An arginine in a loop supplies a positive charge at a site otherwise made largely of leucines, phenylalanines, serines and asparagines. The site belongs to the probable LRR receptor-like serine/threonine-protein kinase At1g53430, isoform X1, from Ziziphus jujuba, and the sequence used may be just one domain. Every structure and effect described here is computed, not measured.

Target: MFSSLSNNRLSGSIPATFGNLKLLSSLKLGENNLTGTLPDTLGNLKSLSSLWLQSNYFTGDLPESYANLSGLYSFSISGNFLSGPFPNFIKSWTSIRTLSLYGNNFNGSISPEIFKLPNLANLMISDVSNTSFQFPKEAKSSYMTNL

Starting design: GLRFRFDDDDDEDFEIVEKILRIFRDEMEERFDEAVENDGGEEEFNADVFEFMEEAIELVAKLPDDLQLEMTEFMFERIDEFLRRYFRYRRENR

A model of the two together, with the target as the first chain:
């Protein structure tokens, strides 16, 4: 099942009640004017395989509850104003194939285990503000730096 | 499209589906007309959209799985159409 509101002028914050849609497999809210912090309750969406939140005005951290989204196949939060430590809990996303986090204000270090995720094929990240990291030689991924 | 199976045990599910349909067929249209007539701001319109979504989600969550899936898709399609219609109106009438 697909749920897309992408490329609208939707503003305001994502309501926590979206976490009640337990069977939701896809949530696409990219390219809007959404603001505020991300609700922890999206971590309840255990059936979610796609979560696209790119090109909005989100702030704060990526909630740690999103570690529970172990079935995620495609994730993008690129082009927002997220901050705080790089969300290394995403190493729990063992099904992830496409991962895009560039264009935010994350700091800290990136766990090497993320580059070893078994299904990862497309990785788009930037250098985080307080760290540098070389991609593992055996990793099959693509990346871009935030220039 | 909406598709239902009805039997004697489905009466409560039917009532829930009817409430969801009224939100998007009647209440949301009335709110669109009010937003156009009163020239309300985008912030107020977006709050109305989220109010409709929250109300519908609470109803959808009570449905059995196959109806929940169908009504969730219906909800997002209607909201997307509503958003595109409202902002097209705003663009053409500024």
């Amino acid at each position: 099942m697909f749920s897309s509101l992408s490329n609208n002028r939707l503003s305001g914050s994502i309501p926590a009640t979206f976490g009640n849609l337990k069977l939701l497999s896809s949530l696409k809210l990219g390219e809007n004017n959404l603001t505020g912090t991300l609700p922890d309750t999206l971590g309840n969406l255990k059936s979610l395989s796609s979560l696209w939140l790119q090109s909005n005005y989100f702030t704060g951290d990526l909630p740690e509850s999103y570690a529970n989204l172990s079935g995620l196949y495609s994730f993008s939060i690129s082009g927002n104003f997220l901050s705080g430590p790089f969300p290394n809990f995403i190493k729990s996303w063992t099904s992830i194939r496409t991962l895009s986090l560039y264009g935010n204000n994350f700091n800290g270090s990136i766990s090497p285990e993320i580059f070893k995720l078994p299904n990862l094929a497309n990785l788009m990240i930037s250098d985080v503000s307080n760290t540098s990291f070389q991609f593992p030689k055996e990793a099959k991924s693509s990346y871009m730096t935030n220039l | 499209g909406l598709r239902f199976r009805f039997d004697d045990d489905d009466d409560e599910d039917f009532e829930i589906v009817e409430k969801i349909l009224r939100i998007f067929r009647d209440e949301m249209e009335e709110r669109f007309d009010e937003a156009v007539e009163n020239d309300g701001g985008e912030e107020e319109f977006n709050a109305d959209v989220f109010e409709f979504m929250e109300e519908a989600i609470e109803l959808v969550a009570k449905l059995p799985d196959d109806l929940q899936l169908e009504m969730t898709e219906f909800m997002f399609e209607r909201i997307d159409e509503f958003l595109r219609r409202y902002f097209r109106y705003r663009r053409e009438n500024r």

The 94-residue minibinder meets the target through its second and third helices. Binder Phe50, Met53, Ile57, Phe76 and Leu83 cover a hydrophobic surface that includes the target's Leu5, Leu10, Phe18 and Leu21. That arginine, the target's Arg9, begins in a salt bridge with binder Glu42. All substitutions are in the binder.

Round 1 changes arginine 91 to aspartate and, compared with the starting design, is predicted to enhance affinity. Arg91, in helix 3, has no lasting contact with the target, whereas Asp91 forms a salt bridge with the target's Arg9, and binder Glu42 loses its own. Offering Arg9 an opposite charge in place of a like one probably explains the gain. This variant becomes the running best.

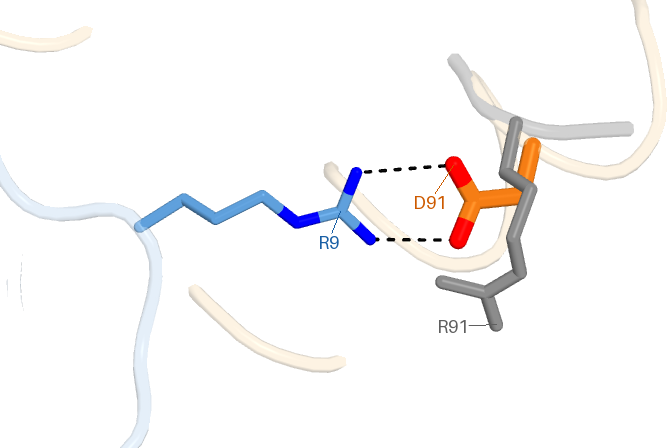
Arginine 91 to aspartate beside the target's Arg9, with the old side chain in gray, the new one in orange and target residues in blue. Only one of the repeated predictions is pictured each time, with dashes for its possible hydrogen bonds; the discussion ignores those that don't recur across predictions.

For leucine 69 to methionine, in round 2, predicted binding is steady. Both side chains reach from helix 3 to the target's Met1 and Leu23, so the flexible methionine seems to do the same hydrophobic job. Leucine stays.

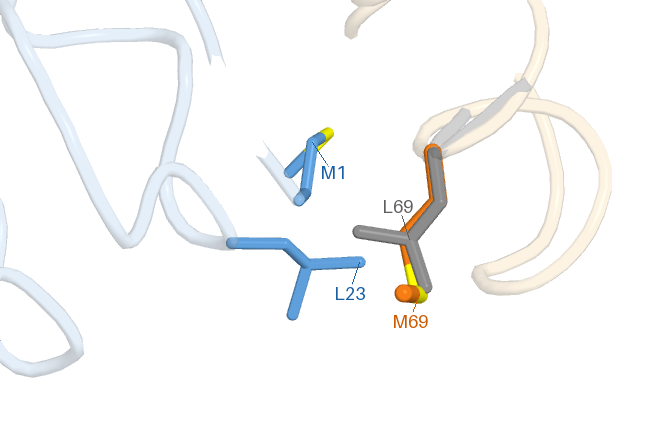
Leucine 69 to methionine, with the target's Met1 and Leu23.

With isoleucine 20 to valine, in round 3, the complex is expected to form about as readily. Neither residue engages the target from this position in helix 1. Binder Phe76 loses contact with the target's Leu21 at no evident cost, and the running best is unchanged.

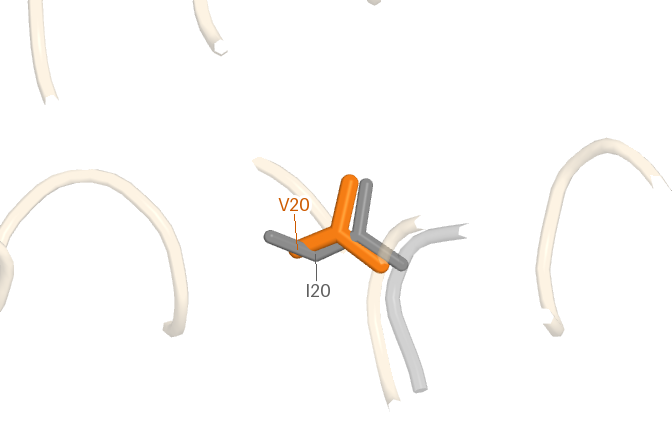
Isoleucine 20 to valine, with no target residue near enough to draw.

Round 4 pairs asparagine 46 to leucine with aspartate 65 to glutamine, which is detrimental to predicted binding. Asn46, in helix 2, hydrogen bonds to the target's Ser11, including its backbone; leucine cannot, and retains only the contact with neighboring Leu10. In helix 3, Gln65 still touches the target's Leu23 but gives up the aspartate's salt bridge to target Lys22. Binder Phe50 also slips off the target's Leu10 and Gly12. Either polar loss could be responsible, and neither substitution is kept.

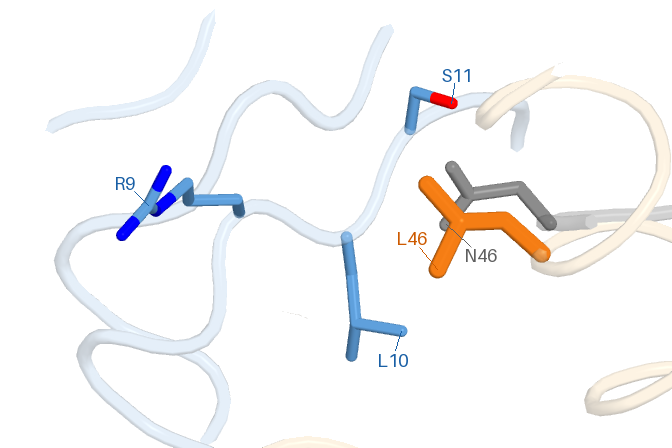
Asparagine 46 to leucine, with the target's Arg9, Leu10 and Ser11.

Round 5 combines glutamate 42 to lysine with alanine 61 to valine, both in helix 2, and predicted affinity goes up. Glu42 by now only grazes the target's Arg9, and Lys42 has no regular partner. The larger Val61 reaches the target's Asn20, which alanine does not. Binder Phe50 picks up the target's Phe18 and binder Glu54 hydrogen bonds to target Thr17, while binder Asn46 loses its bond to the backbone of target Ser11. The helix may sit better overall, but the credit cannot be divided. Both substitutions carry forward.

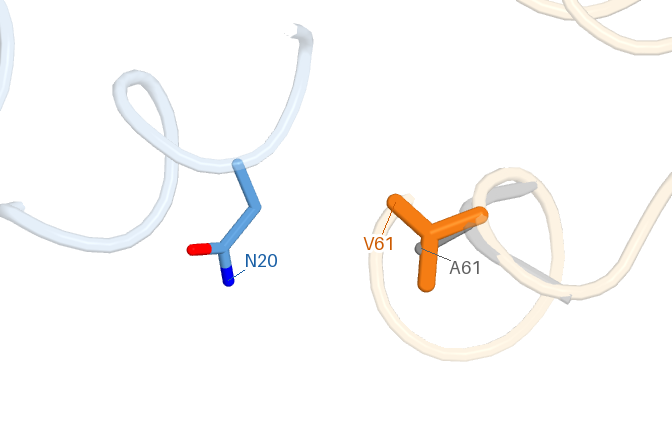
Alanine 61 to valine, with the target's Asn20.

In round 6, leucine 21 to valine, asparagine 46 to aspartate and phenylalanine 87 to isoleucine are together predicted to enhance affinity over the running best. Binder position 21 lies off the interface. Asp46 keeps a hydrogen bond to the target's Ser11, recovers the one to its backbone and touches target Leu10; a short carboxylate is a good acceptor for serine's hydroxyl and amide. Ile87, in helix 3, rests against the target's Asn8 and Arg9, where phenylalanine meets only Arg9. Binder Lys42 now lies along that arginine and bonds to the backbone of target Asn8. No substitution is tested alone, and all three join the running best.

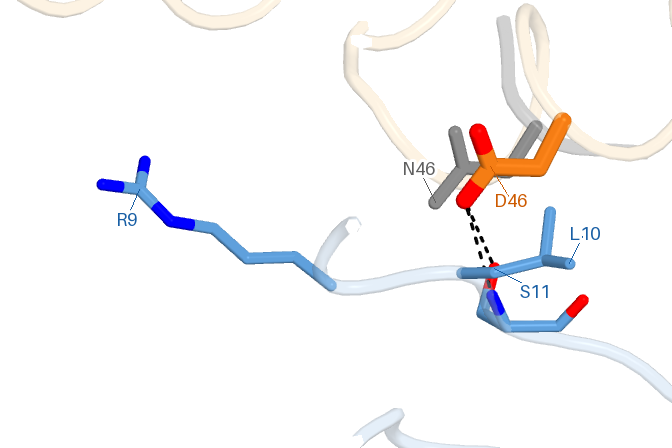
Asparagine 46 to aspartate, with the target's Arg9, Leu10 and Ser11.

For glutamate 77 to arginine, in round 7, modelled binding holds level. Glu77, in helix 3, leans on the target's Phe2, and arginine lets that contact go. Neither the contact nor the charge appears to matter much, and glutamate remains.

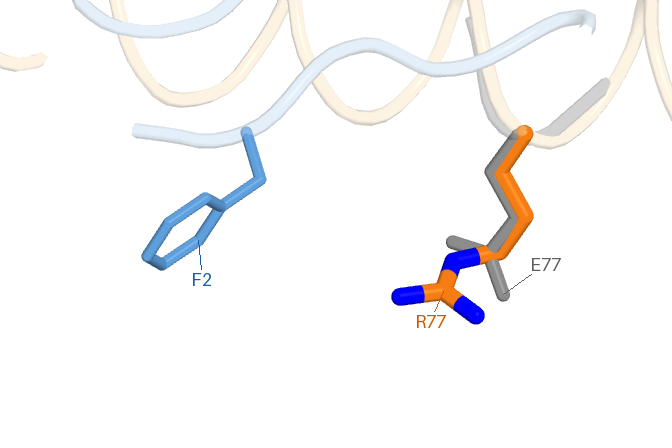
Glutamate 77 to arginine, with the target's Phe2.

With aspartate 7 to asparagine and valine 60 to isoleucine, in round 8, the complex is predicted to form much as before. Binder position 7 is in a loop that does not engage the target. At position 60 in helix 2, the extra carbon still leaves the side chain just brushing the target's Leu21. Neither is adopted.

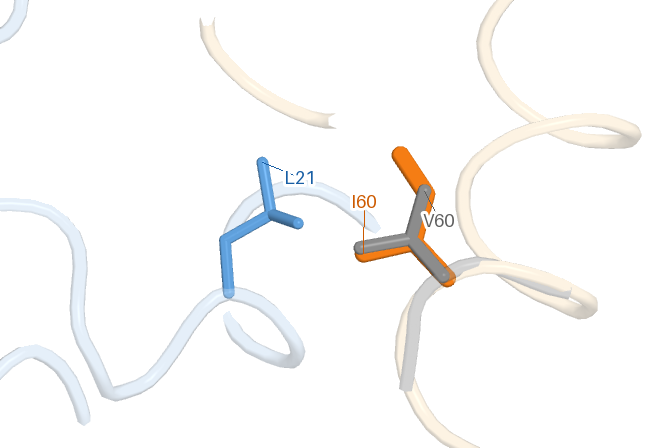
Valine 60 to isoleucine, with the target's Leu21.

Round 9 brings aspartate 46 to glutamate, methionine 53 to asparagine and phenylalanine 76 to methionine, a set highly detrimental to predicted binding. The variant cannot be placed reliably on the target, so its contacts are unknown. In the running best, Asp46 bonds to the target's Ser11, Met53 covers its Leu5 and Phe18, and Phe76 spans its Phe2, Ser3, Leu5 and Leu27. A longer acid, a polar group in a hydrophobic patch and a missing ring could each do harm. All are dropped.

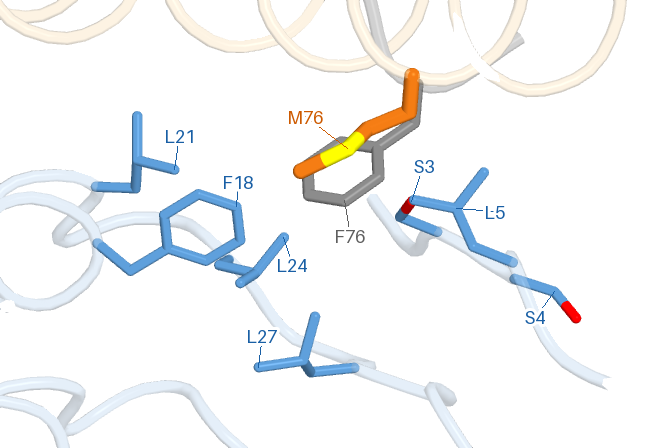
Phenylalanine 76 to methionine, with target residues including Leu5, Phe18, Leu21 and Leu27.

Round 10 joins proline 64 to glutamate with leucine 83 to alanine, and predicted affinity goes down sharply. Here too the binder's placement is uncertain. Pro64 does not engage the target but may shape the loop before helix 3, while Leu83 fits against the target's Asn8 and Leu10. The pair is set aside.

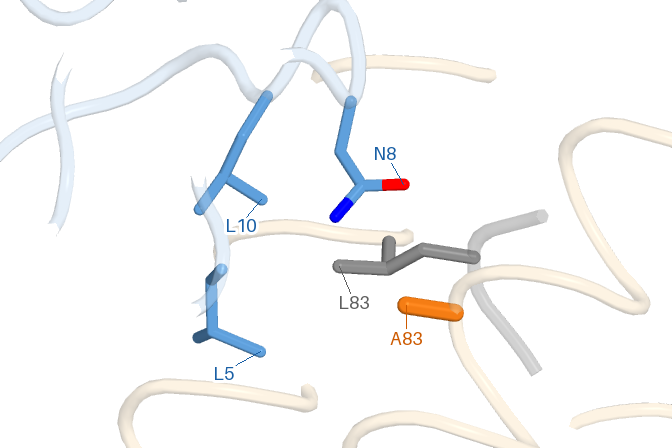
Leucine 83 to alanine, laid onto the earlier design's pose, with the target's Leu5, Asn8 and Leu10.

Round 11 takes leucine 83 to alanine alone, which is predicted to reduce affinity relative to the running best. Alanine still meets the target's Asn8 but falls short of Leu10. Binder Phe50 loses that leucine too, and binder Glu54 loses its hydrogen bond to target Thr17. Leucine's bulk appears to hold this cluster together, and it stays. The drop is smaller than in round 10, suggesting that replacing Pro64 adds to the damage there.

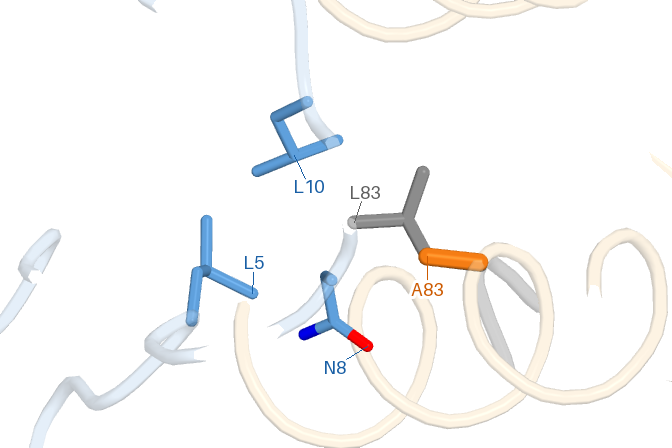
Leucine 83 to alanine, with the target's Leu5, Asn8 and Leu10.

For glycine 40 to leucine, in round 12, computed binding is essentially unchanged. Neither residue at this loop position makes a lasting target contact, so the added hydrophobic surface goes unused. Glycine is retained.

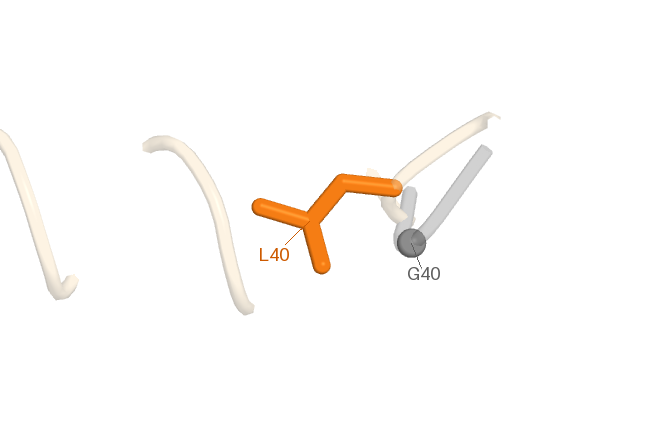
Glycine 40 to leucine, with no target residue in drawing range.

With lysine 42 to valine, aspartate 80 to serine and isoleucine 87 to leucine, in round 13, the complex is expected to form far less readily. Val42 loses the lysine's hydrogen bonds to the target backbone at Asn8 and Arg9. Ser80, in helix 3, lacks the aspartate's bond to target Asn8, while Leu87 keeps the isoleucine's partners. Binder Asp46 also lets go of the target's Leu10 and Ser11, and binder Arg90 comes close to the like-charged target Arg9. The broken polar network is a plausible cause, though no one substitution can be blamed. None is kept.

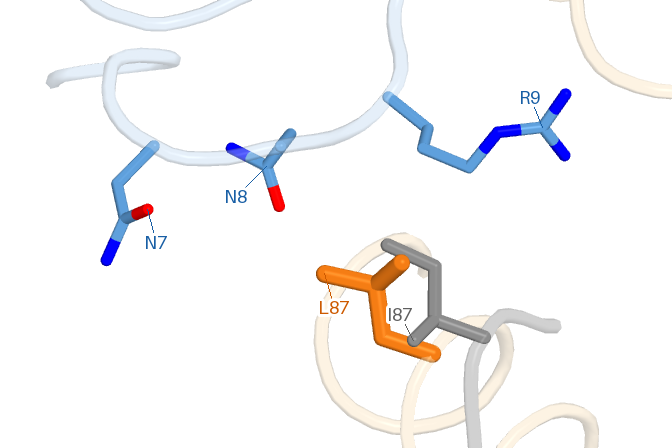
Isoleucine 87 to leucine, with the target's Asn7, Asn8 and Arg9.

In round 14, leucine 69 to isoleucine is unfavorable for predicted binding. Both touch the target's Leu23, so the contacts do not explain it. Since methionine is tolerated here, isoleucine's branch next to the backbone may suit the helix or the packing less well. Leucine remains.

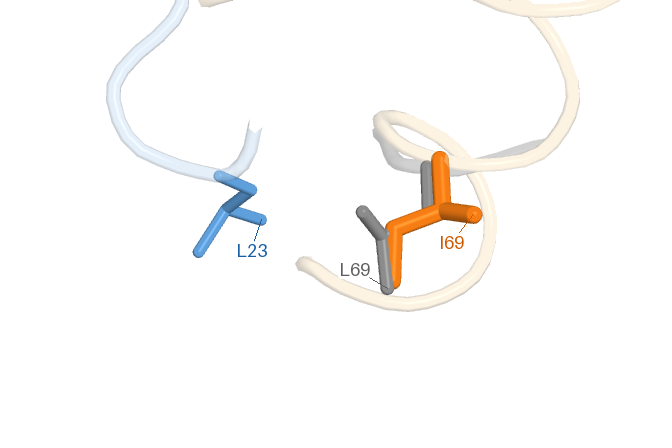
Leucine 69 to isoleucine, with the target's Leu23.

Round 15 combines glutamate 43 to aspartate, methionine 53 to leucine and methionine 75 to leucine, and predicted affinity falls steeply. Leu53 keeps the target's Phe18 but no longer reaches its Leu5. Asp43 and Leu75 lose their predecessors' faint contacts with the target's Ser11 and Leu21, respectively. Binder Lys42 loses its bond to target Asn8, and binder Asp46 leaves target Leu10, although binder Thr72 and Phe76 gain contacts. Three shorter side chains may together unsettle the fit, and the running best stands.

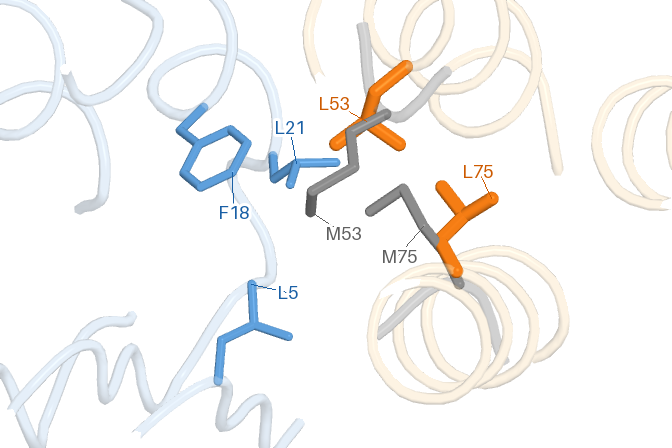
Methionine 53 to leucine and methionine 75 to leucine, with the target's Leu5, Phe18 and Leu21.

In round 16, aspartate 65 to proline is predicted to reduce affinity greatly against the running best. Asp65 sits against the target's Leu23 at the start of helix 3, and proline only skims it. Across the interface, binder Lys42 and Asp46 lose the same contacts as in round 15. A rigid ring directly after binder Pro64 may shift how the helices sit, and the substitution is discarded.

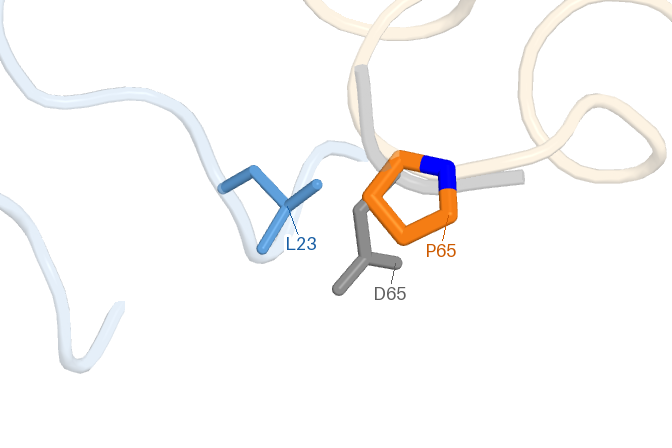
Aspartate 65 to proline, with the target's Leu23.

The best design overall comes from round 6, with a confidently modelled interface and far better predicted binding than the start. It carries leucine 21 to valine, glutamate 42 to lysine, asparagine 46 to aspartate, alanine 61 to valine, phenylalanine 87 to isoleucine and arginine 91 to aspartate.

Final design: GLRFRFDDDDDEDFEIVEKIVRIFRDEMEERFDEAVENDGGKEEFDADVFEFMEEAIELVVKLPDDLQLEMTEFMFERIDEFLRRYIRYRDENR

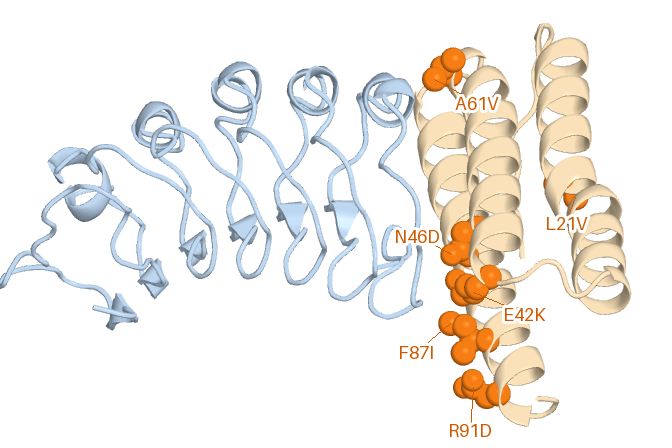
The final complex, with the target in pale blue, the binder in pale orange and side chains that differ from the start as orange spheres.

The predictions favor a binder that combines polar partners for the target's Asn8 to Ser11 loop with full coverage of the hydrophobic surface beside it. The clearest preferences, each from a single substitution, are an acid at binder position 91 facing the target's Arg9, a leucine-sized residue at 83 reaching its Leu10, and leucine or methionine at 69 against its Leu23.

With less certainty, because they change only in groups, the predictions favor a short hydrogen-bond acceptor at binder position 46 for the target's Ser11, with Lys42, Asp80 and an aliphatic residue at 87 around its Asn8 and Arg9. The same caution applies to binder Met53 and Phe76 over the target's Leu5, and to binder Val61 at its Asn20. Binder Phe50 and Ile57 cover the target's Phe18 but are never varied, and the changes tried at binder positions 7, 20, 40, 60 and 77 make little difference.

The predictions argue against proline at binder position 65, isoleucine at 69, alanine at 83 and arginine at 91. They also disfavor combinations that strip hydrogen bonds from the Asn8 to Ser11 loop of the target or shorten the side chains over its hydrophobic patch.